The target is a protein kinase domain-containing protein from Planococcaceae, possibly a single domain of it, with the sequence: MAANHYVTVIDFVDQGSSIYIQVEVFDAKKDQHFREEVRFLDDLLYGELVHPSKSPLSEPCRLMMVEYLRKHFGR

The starting binder is a nanobody (VHH) of 117 residues: QLQLVESGGGLVQAGGSLRLSCTASGSTYNMGWFRQGPGKEREFVAYISSSDGTTYYADSVKGRFTISRDNAKNTLYLQMNSLKSEDTAVYYCAAEVSYFGGFLLVWGKGTRVTVSS

A model of the two together, with the target as the first chain:
């Protein structure tokens, strides 16, 4: 079984200040996949999966996802 | 314009202890510590959730480091015990902050920790 969380960027649309990202994330602690559209507006990140208090992800998974997306898109 | 200011870094012998502090100039959500060792990429160290105070640690520091937060002082702490040479790094405070319904990740300038053998 997968021992690690991981994020897959399925697709994205870059409109300059806004980037709309279709993302799938595997939460290894929950053994569950989640899929959502998240959005950058400049350095601001929006989305339920990335939300610091309302995310359904385990916190380690959410932190990995946020770090990955910011690094991947340079935000 | 949130600012994060770290302090408490320095030179310490292996096996020793240091306590890092990070003072935030305004409201934050989750806060944490990252570090960047010589020639390495920045890596996660510890994080504390603002909603319930739950803490998370990288495996390399579990049992040796303790993250805590004093909300009244807007200050995040990292107690580092049993320090090893591989803990040598610039340590960065990070915070998630709300702005226009979205979230930013804000970084401090870093504080240097050098662990001598």
């Amino acid at each position: 079984m997968a021992a690690n969380h991981y994020v897959t960027v399925i697709d994205f649309v870059d409109q300059g200040s806004s980037i709309y990202i279709q993302v799938e994330v595997f939460d290894a602690k929950k053994d569950q996949h989640f899929r959502e559209e998240v959005r950058f507006l400049d350095d601001l990140l929006y989305g339920e999966l990335v939300h610091p208090s309302k995310s359904p992800l385990s916190e380690p998974c959410r932190l990995m996802m946020v770090e990955y997306l910011r690094k991947h898109f340079g935000r | 314009q949130l600012q994060l200011v770290e302090s408490g870094g320095g030179l310490v012998q292996a096996g020793g202890s240091l306590r890092l502090s990070c003072t935030a100039s305004g409201s934050t959500y989750n806060m944490g510590w990252f570090r960047q060792g010589p020639g390495k990429e920045r890596e996660f160290v510890a994080y504390i959730s603002s909603s319930d105070g739950t803490t998370y640690y990288a495996d390399s520091v579990k049992g040796r480091f303790t993250i805590s937060r004093d909300n009244a002082k807007n200050t995040l702490y990292l107690q580092m015990n049993s320090l090893k040479s591989e803990d040598t790094a610039v340590y960065y405070c990070a915070a998630e902050v709300s702005y226009f319904g979205g979230f930013l990740l804000v970084w401090g300038k870093g504080t240097r920790v050098t662990v001598s053998s």

Residues are numbered sequentially along each chain, not by an antibody scheme. The site on the target comprises a strand (Leu44, Leu45, Tyr46), loop residues (Asp43, His51, Pro52, Ser53) and a helical surface (Glu59, Pro60, Arg62, Leu63, Glu67, Arg70, Lys71). The binder segment from Glu96 to Leu105 reaches all three parts, while binder framework residues, including Phe44, Tyr47 and Tyr56, lie against the helix. All structures and binding effects described here are computed predictions, and none is a measurement. Each step introduces one or more mutations into the current lead, the best binder up to that point.

The first step, p.Gly102Ala, comes out far behind the starting design in the prediction. Binder Gly102 only grazes target Leu44, Leu45 and Tyr46, yet with alanine the binder cannot be placed reliably. There may be no room for a methyl group beside the strand, or the loop may need a backbone conformation that only glycine adopts easily.

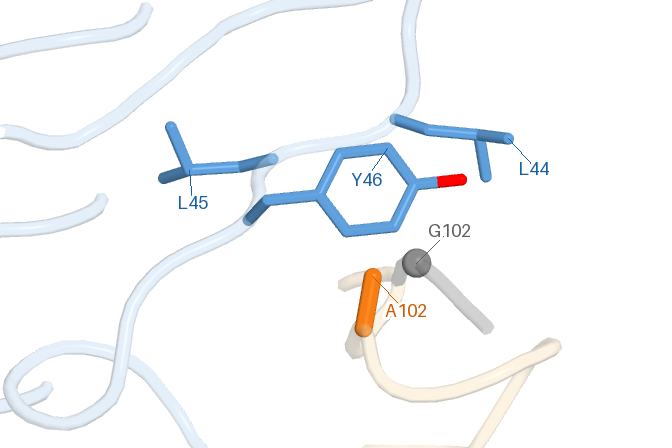
The mutation p.Gly102Ala near target Leu44, Leu45 and Tyr46, with the old side chain in gray, the new one in orange and target residues in blue. These views use one predicted model apiece and draw its polar contacts as dashes; the description keeps to bonds found in a majority of the models.

With p.Phe100Ile, the variant finishes about level with the current lead, and phenylalanine stays. Both residues hydrogen-bond to target Tyr46 through the backbone, which probably explains why a branched aliphatic side chain can stand in for the ring.

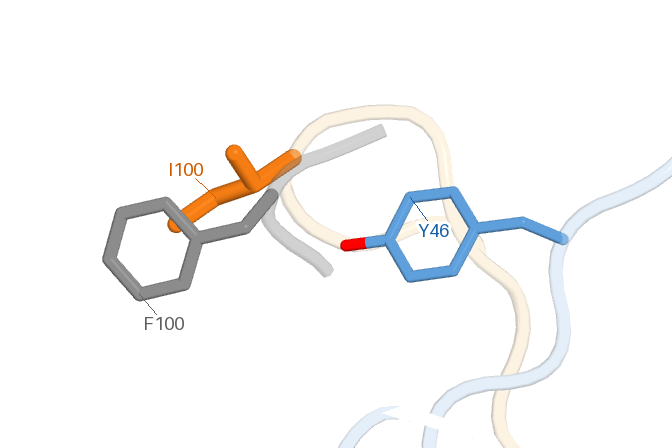
The mutation p.Phe100Ile beside target Tyr46.

The mutation p.Gly101Trp falls far behind in the prediction. The glycine makes only marginal contact with target Tyr46, and the tryptophan variant has no dependable modelled complex. A plausible inference is that this part of the binder loop cannot accommodate a bulky indole and keep its shape.

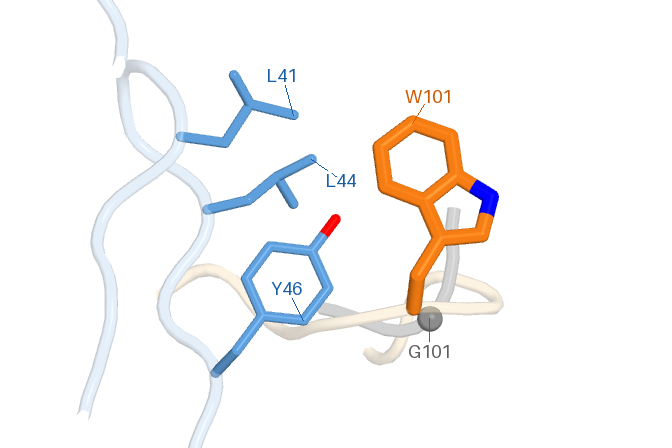
The mutation p.Gly101Trp with target Leu41, Leu44 and Tyr46.

Next, p.Phe103Leu leaves the prediction essentially unchanged and is not adopted. Binder Phe103 forms a backbone-to-backbone hydrogen bond with target Leu45 and a backbone hydrogen bond to Arg70, and rests against His51 and Pro52. Leucine keeps both bonds and the Pro52 contact, exchanging His51 for packing against target Leu45 and Val66. One set of nonpolar contacts appears to compensate for the other.

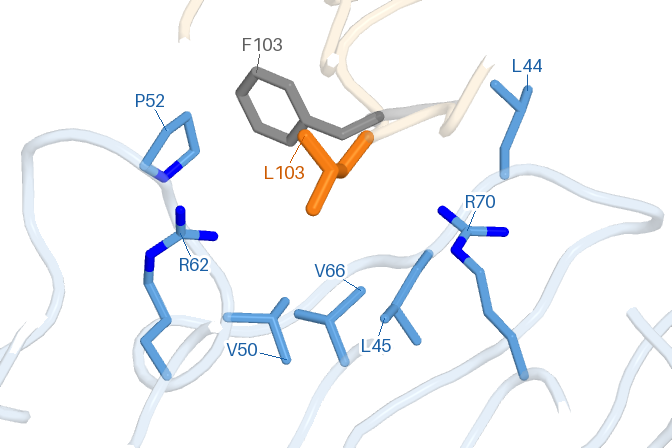
The mutation p.Phe103Leu among target residues including Leu45, Pro52, Val66 and Arg70.

The step p.Asn30Asp also runs about even, so the current lead stands. Binder Asn30 hydrogen-bonds to target Glu59 and to the backbone of Pro52. Aspartate replaces these bonds with a salt bridge to target Arg62, but brings its negative charge close to Glu59. Where opposite target charges are such near neighbours, the gain and the costs seem to cancel.

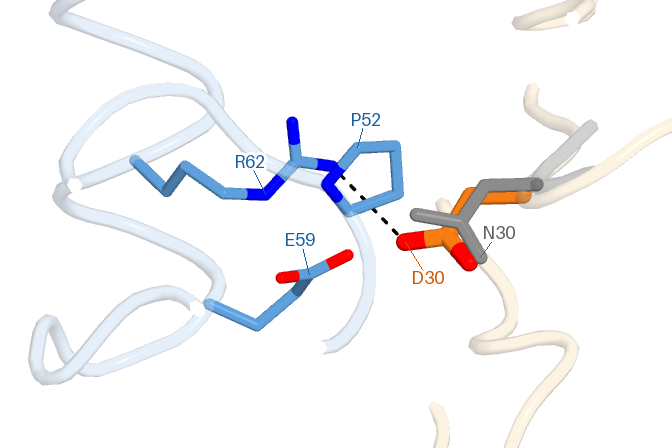
The mutation p.Asn30Asp with target Pro52, Glu59 and Arg62.

In the binder framework, p.Tyr56His comes out neither ahead nor behind, and tyrosine is retained. Tyr56 covers target Glu59 and Pro60, whereas the smaller histidine ring reaches only Glu59. Binder Glu96 meanwhile gains contact with target Pro52, which may offset that loss.

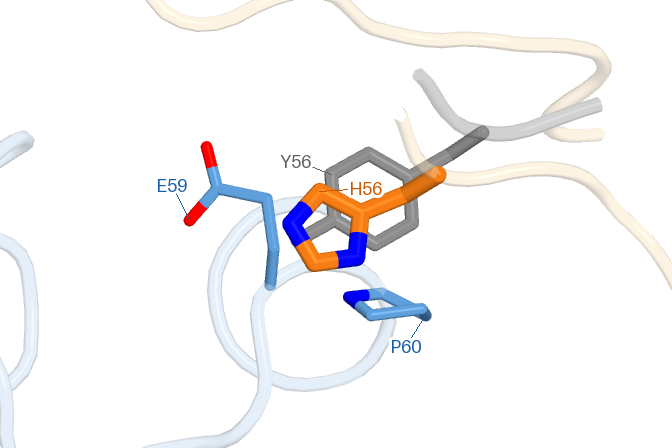
The mutation p.Tyr56His against target Glu59 and Pro60.

The prediction places p.Gly101Tyr behind the current lead. In place of the glycine's faint contact with target Tyr46, there is no trustworthy arrangement to inspect. The setback is smaller than with tryptophan, but both results suggest that binder position 101 is ill suited to a large ring.

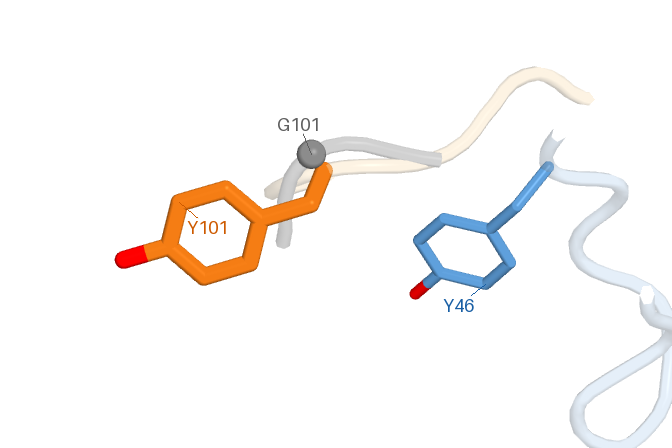
The mutation p.Gly101Tyr beside target Tyr46.

The pair p.Leu104Ser + p.Leu105Ile comes out ahead in the prediction and becomes the current lead. Binder Leu104 lies against target Asp43 and Leu44. Serine gives up Leu44, but stays against Asp43 and hydrogen-bonds to it, and a hydroxyl is a more natural partner for a carboxylate than a hydrocarbon is. At binder position 105, isoleucine contacts target Arg70 just as leucine does. The new hydrogen bond is an appealing explanation, although this step cannot separate the two mutations.

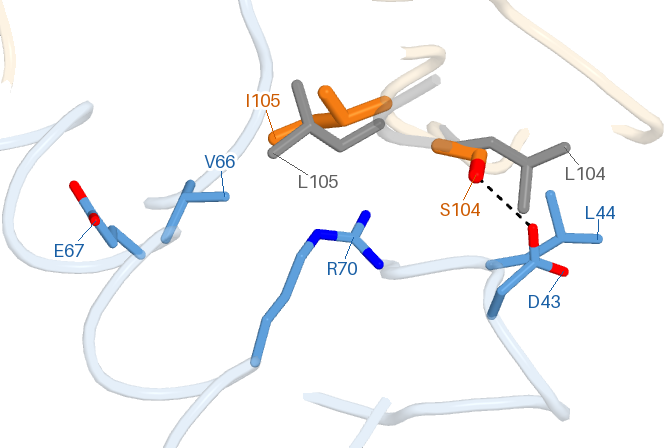
The mutations p.Leu104Ser + p.Leu105Ile with target Asp43, Leu44, Val66, Glu67 and Arg70.

On this background, p.Tyr47Ile drops far behind. In the current lead, binder Tyr47 lies across target Glu59 and Leu63 and hydrogen-bonds to Arg62, while isoleucine retains only the Leu63 contact. The shorter, wholly nonpolar side chain apparently cannot serve both the hydrophobic and the charged parts of the helix as the phenol does.

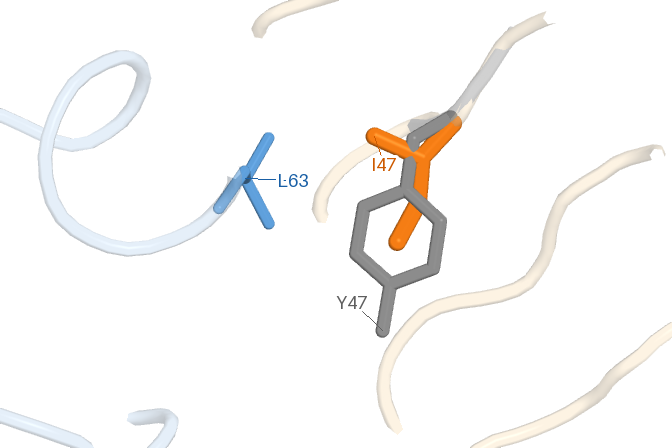
The mutation p.Tyr47Ile near target Leu63, with the old binder superimposed on the new pose.

Combining p.Phe103Trp + p.Ser104Gly puts the variant far behind in the prediction. In the current lead, these binder residues engage target Leu45, His51, Pro52 and Arg70 (Phe103) and Asp43 (Ser104). The double mutant has no credible placement, so the contacts cannot show whether the larger ring, the loss of serine or their combination is responsible.

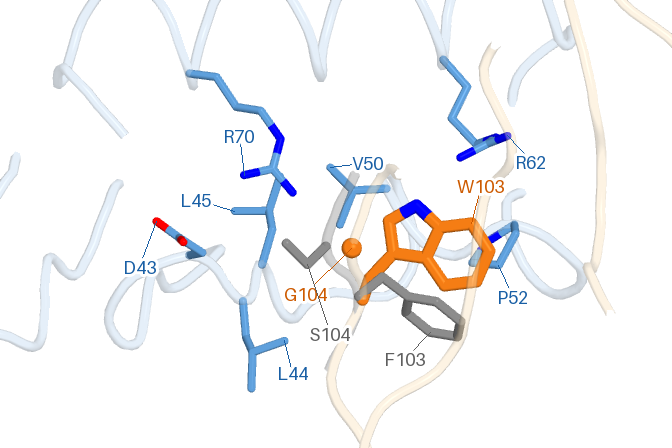
The mutations p.Phe103Trp + p.Ser104Gly among target residues including Asp43, Leu45, Pro52 and Arg70.

The mutation p.Glu96Pro trails the current lead by a wide margin. Binder Glu96 forms a salt bridge with target Arg62, despite lying near the like charge of Glu59, and with proline the modelled complex becomes unreliable. Proline removes the charge, restricts the backbone and eliminates an amide hydrogen, any of which could matter at the base of the binding loop.

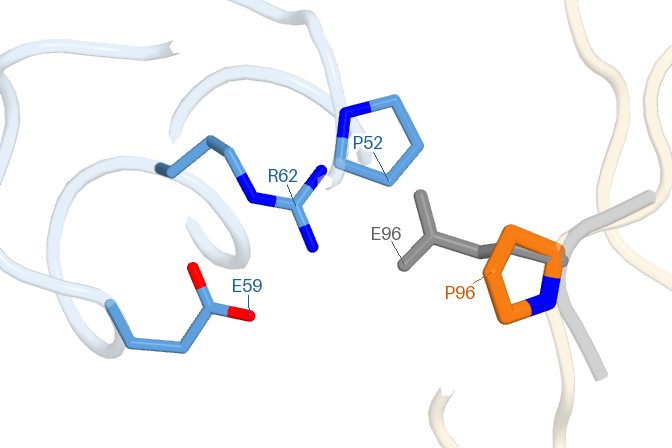
The mutation p.Glu96Pro with target Pro52, Glu59 and Arg62.

With p.Phe103Gln, the design comes out behind. Glutamine preserves the backbone bonds to target Leu45 and Arg70, still touches Pro52 and even adds a hydrogen bond to Arg70. However, packing against target His51 disappears, as does that of binder Ile105 against Arg70. Because leucine loses His51 without penalty, the likelier cause is the polar amide in a place that favors nonpolar surface.

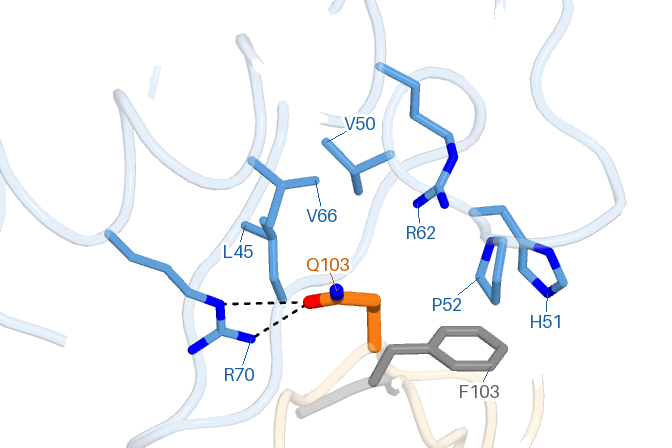
The mutation p.Phe103Gln among target residues including Leu45, His51, Pro52 and Arg70.

The mutation p.Tyr56His recurs, now alongside binder Ser104 and Ile105, and again roughly ties without being adopted. Here histidine keeps contact with both target Glu59 and Pro60, while binder Tyr47 loses its hydrogen bond to target Arg62. That bond thus seems dispensable, which suggests that the cost of p.Tyr47Ile involves more than the missing hydroxyl.

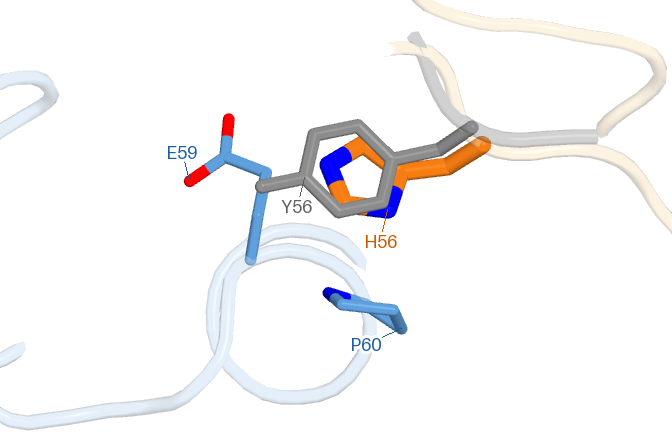
The mutation p.Tyr56His beside target Glu59 and Pro60.

The step p.Gly101Asn + p.Ser104Gly lands far behind in the prediction. The light contact of binder Gly101 with target Tyr46 and the hydrogen bond from Ser104 to target Asp43 give way to a complex too uncertain to interpret. Neither mutation is isolated, though the result agrees with the other losses that follow replacement of Gly101 and with the other pair containing Gly104.

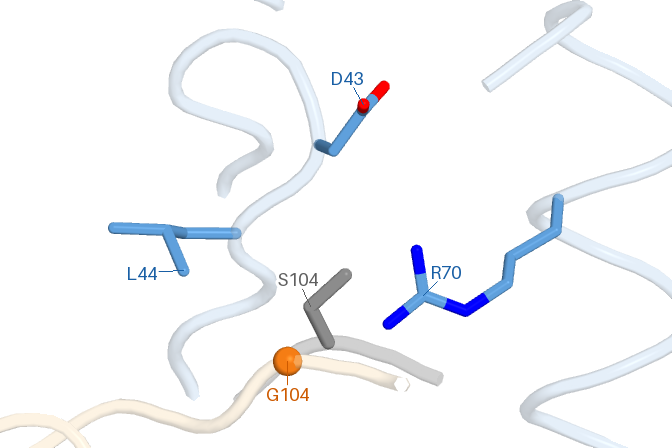
The mutation p.Ser104Gly with target Asp43, Leu44 and Arg70.

Introduced alone, p.Phe103Trp moves ahead in the prediction and is carried forward. Tryptophan keeps the backbone bonds to target Leu45 and Arg70 and, like phenylalanine, rests on His51 and Pro52. Elsewhere, binder Glu96 gains contact with target Pro52, while binder Tyr47 loses its bond to Arg62 and Ile105 its packing against Arg70. The broader indole may cover the target loop more fully, although the contacts do not establish this. Since this variant differs from p.Phe103Trp + p.Ser104Gly only at position 104, that earlier loss can be traced to glycine replacing serine, at least next to tryptophan.

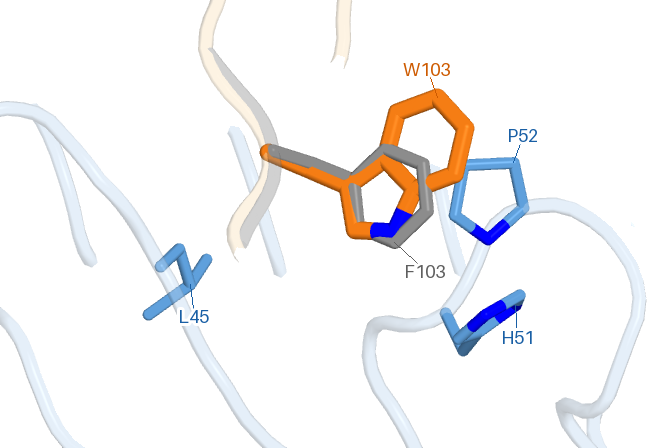
The mutation p.Phe103Trp with target Leu45, His51 and Pro52.

The mutation p.Ile105Leu, which restores the starting residue, comes out ahead and gives the new current lead. With Trp103 in place, binder Ile105 merely brushes target Val66 and Arg70, whereas leucine packs against Arg70. Leucine branches farther from the backbone, which may help it reach the aliphatic part of the arginine. The result also hints that serine drives the gain of p.Leu104Ser + p.Leu105Ile, though the backgrounds differ.

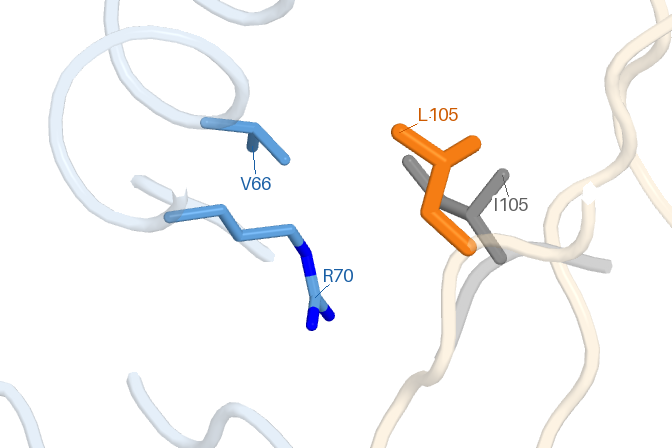
The mutation p.Ile105Leu near target Val66 and Arg70.

For p.Tyr29Phe + p.Glu96Tyr, the prediction is far behind the current lead. Binder Tyr29 lies against target Pro52 and Ser53, and binder Glu96 touches Pro52 while pairing with Arg62. The variant yields no reliable complex. Losing the salt bridge is a reasonable suspect, as it is for p.Glu96Pro, but the added bulk at position 96 or the missing hydroxyl at position 29 may contribute.

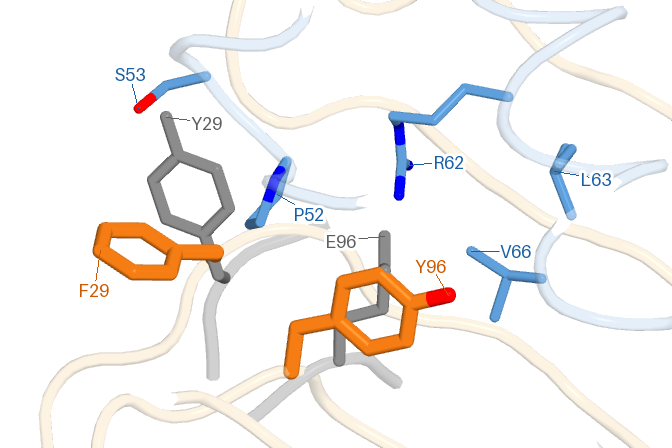
The mutations p.Tyr29Phe + p.Glu96Tyr with target Pro52, Ser53, Arg62, Leu63 and Val66.

The step p.Trp103Tyr comes out far behind. Tyrosine retains the backbone bonds to target Leu45 and Arg70 and the packing against His51 and Pro52, and adds a hydrogen bond to His51, so the contacts do not explain the loss. As with glutamine, one possibility is that taking a polar tip out of water costs more than its new hydrogen bond returns.

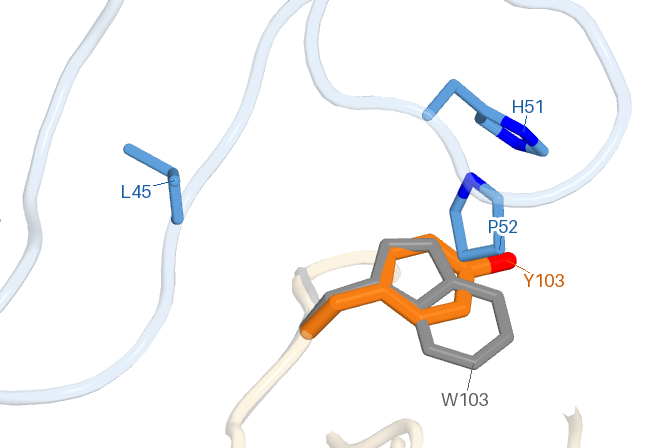
The mutation p.Trp103Tyr with target Leu45, His51 and Pro52.

With p.Phe100Trp, the variant stays about level with the current lead and is not kept. The backbone hydrogen bond to target Tyr46 persists, and the indole adds contact with target Leu44 to no evident benefit. Together with the isoleucine result, this suggests that binder position 100 contributes mainly through its backbone.

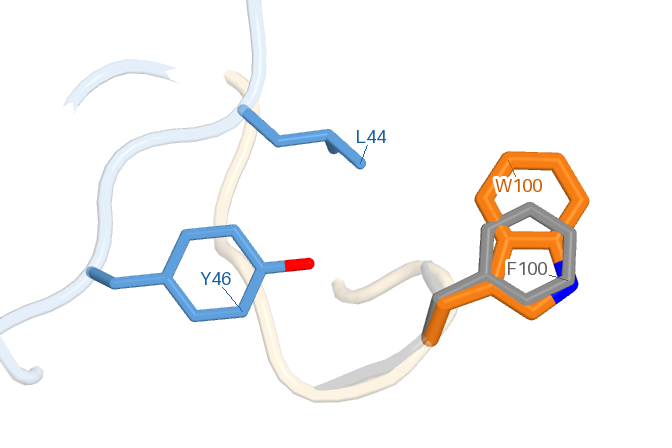
The mutation p.Phe100Trp beside target Leu44 and Tyr46.

The best design overall is the one reached with p.Ile105Leu: QLQLVESGGGLVQAGGSLRLSCTASGSTYNMGWFRQGPGKEREFVAYISSSDGTTYYADSVKGRFTISRDNAKNTLYLQMNSLKSEDTAVYYCAAEVSYFGGWSLVWGKGTRVTVSS

It differs from the start only by p.Phe103Trp + p.Leu104Ser, since position 105 returns to leucine. It comes out far ahead of the starting design in the prediction, with moderate confidence in the modelled interface.

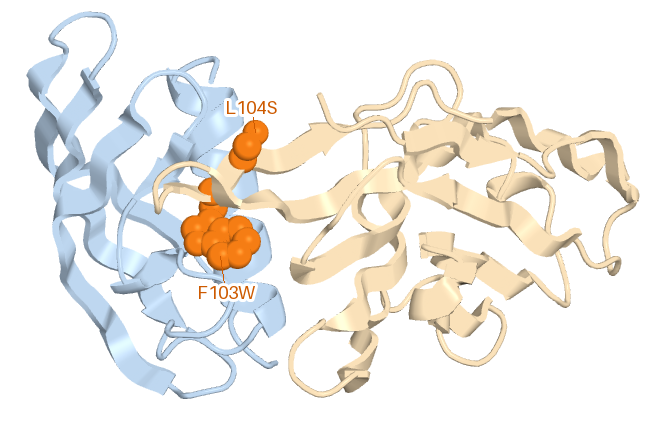
The whole final complex, with the target in pale blue, the binder in pale orange and the side chains that differ from the start as orange spheres.

Against this target, the predictions favor a binder loop that attaches through its backbone, with position 100 bonded to target Tyr46 and position 103 to target Leu45 and Arg70. Binder position 103 does best with a large, mostly nonpolar side chain over target His51 and Pro52: tryptophan leads, phenylalanine and leucine are comparable to each other, and glutamine and tyrosine fall behind despite their extra hydrogen bonds. Beside it, the favored binder residues are a small hydrogen-bond donor, Ser104, facing target Asp43, and an aliphatic Leu105 against target Arg70. Along the helix, the predictions favor keeping the binder's acidic Glu96 opposite target Arg62 and its aromatic Tyr47 on target Leu63.

There is latitude at binder positions 30 (asparagine or aspartate), 56 (tyrosine or histidine) and 100 (phenylalanine, isoleucine or tryptophan), although none of these exchanges brings a predicted gain. The binder changes that the predictions disfavor are side chains added at Gly101 or Gly102, a polar tip at position 103, glycine at 104, proline at 96 and isoleucine in place of the ring at 47.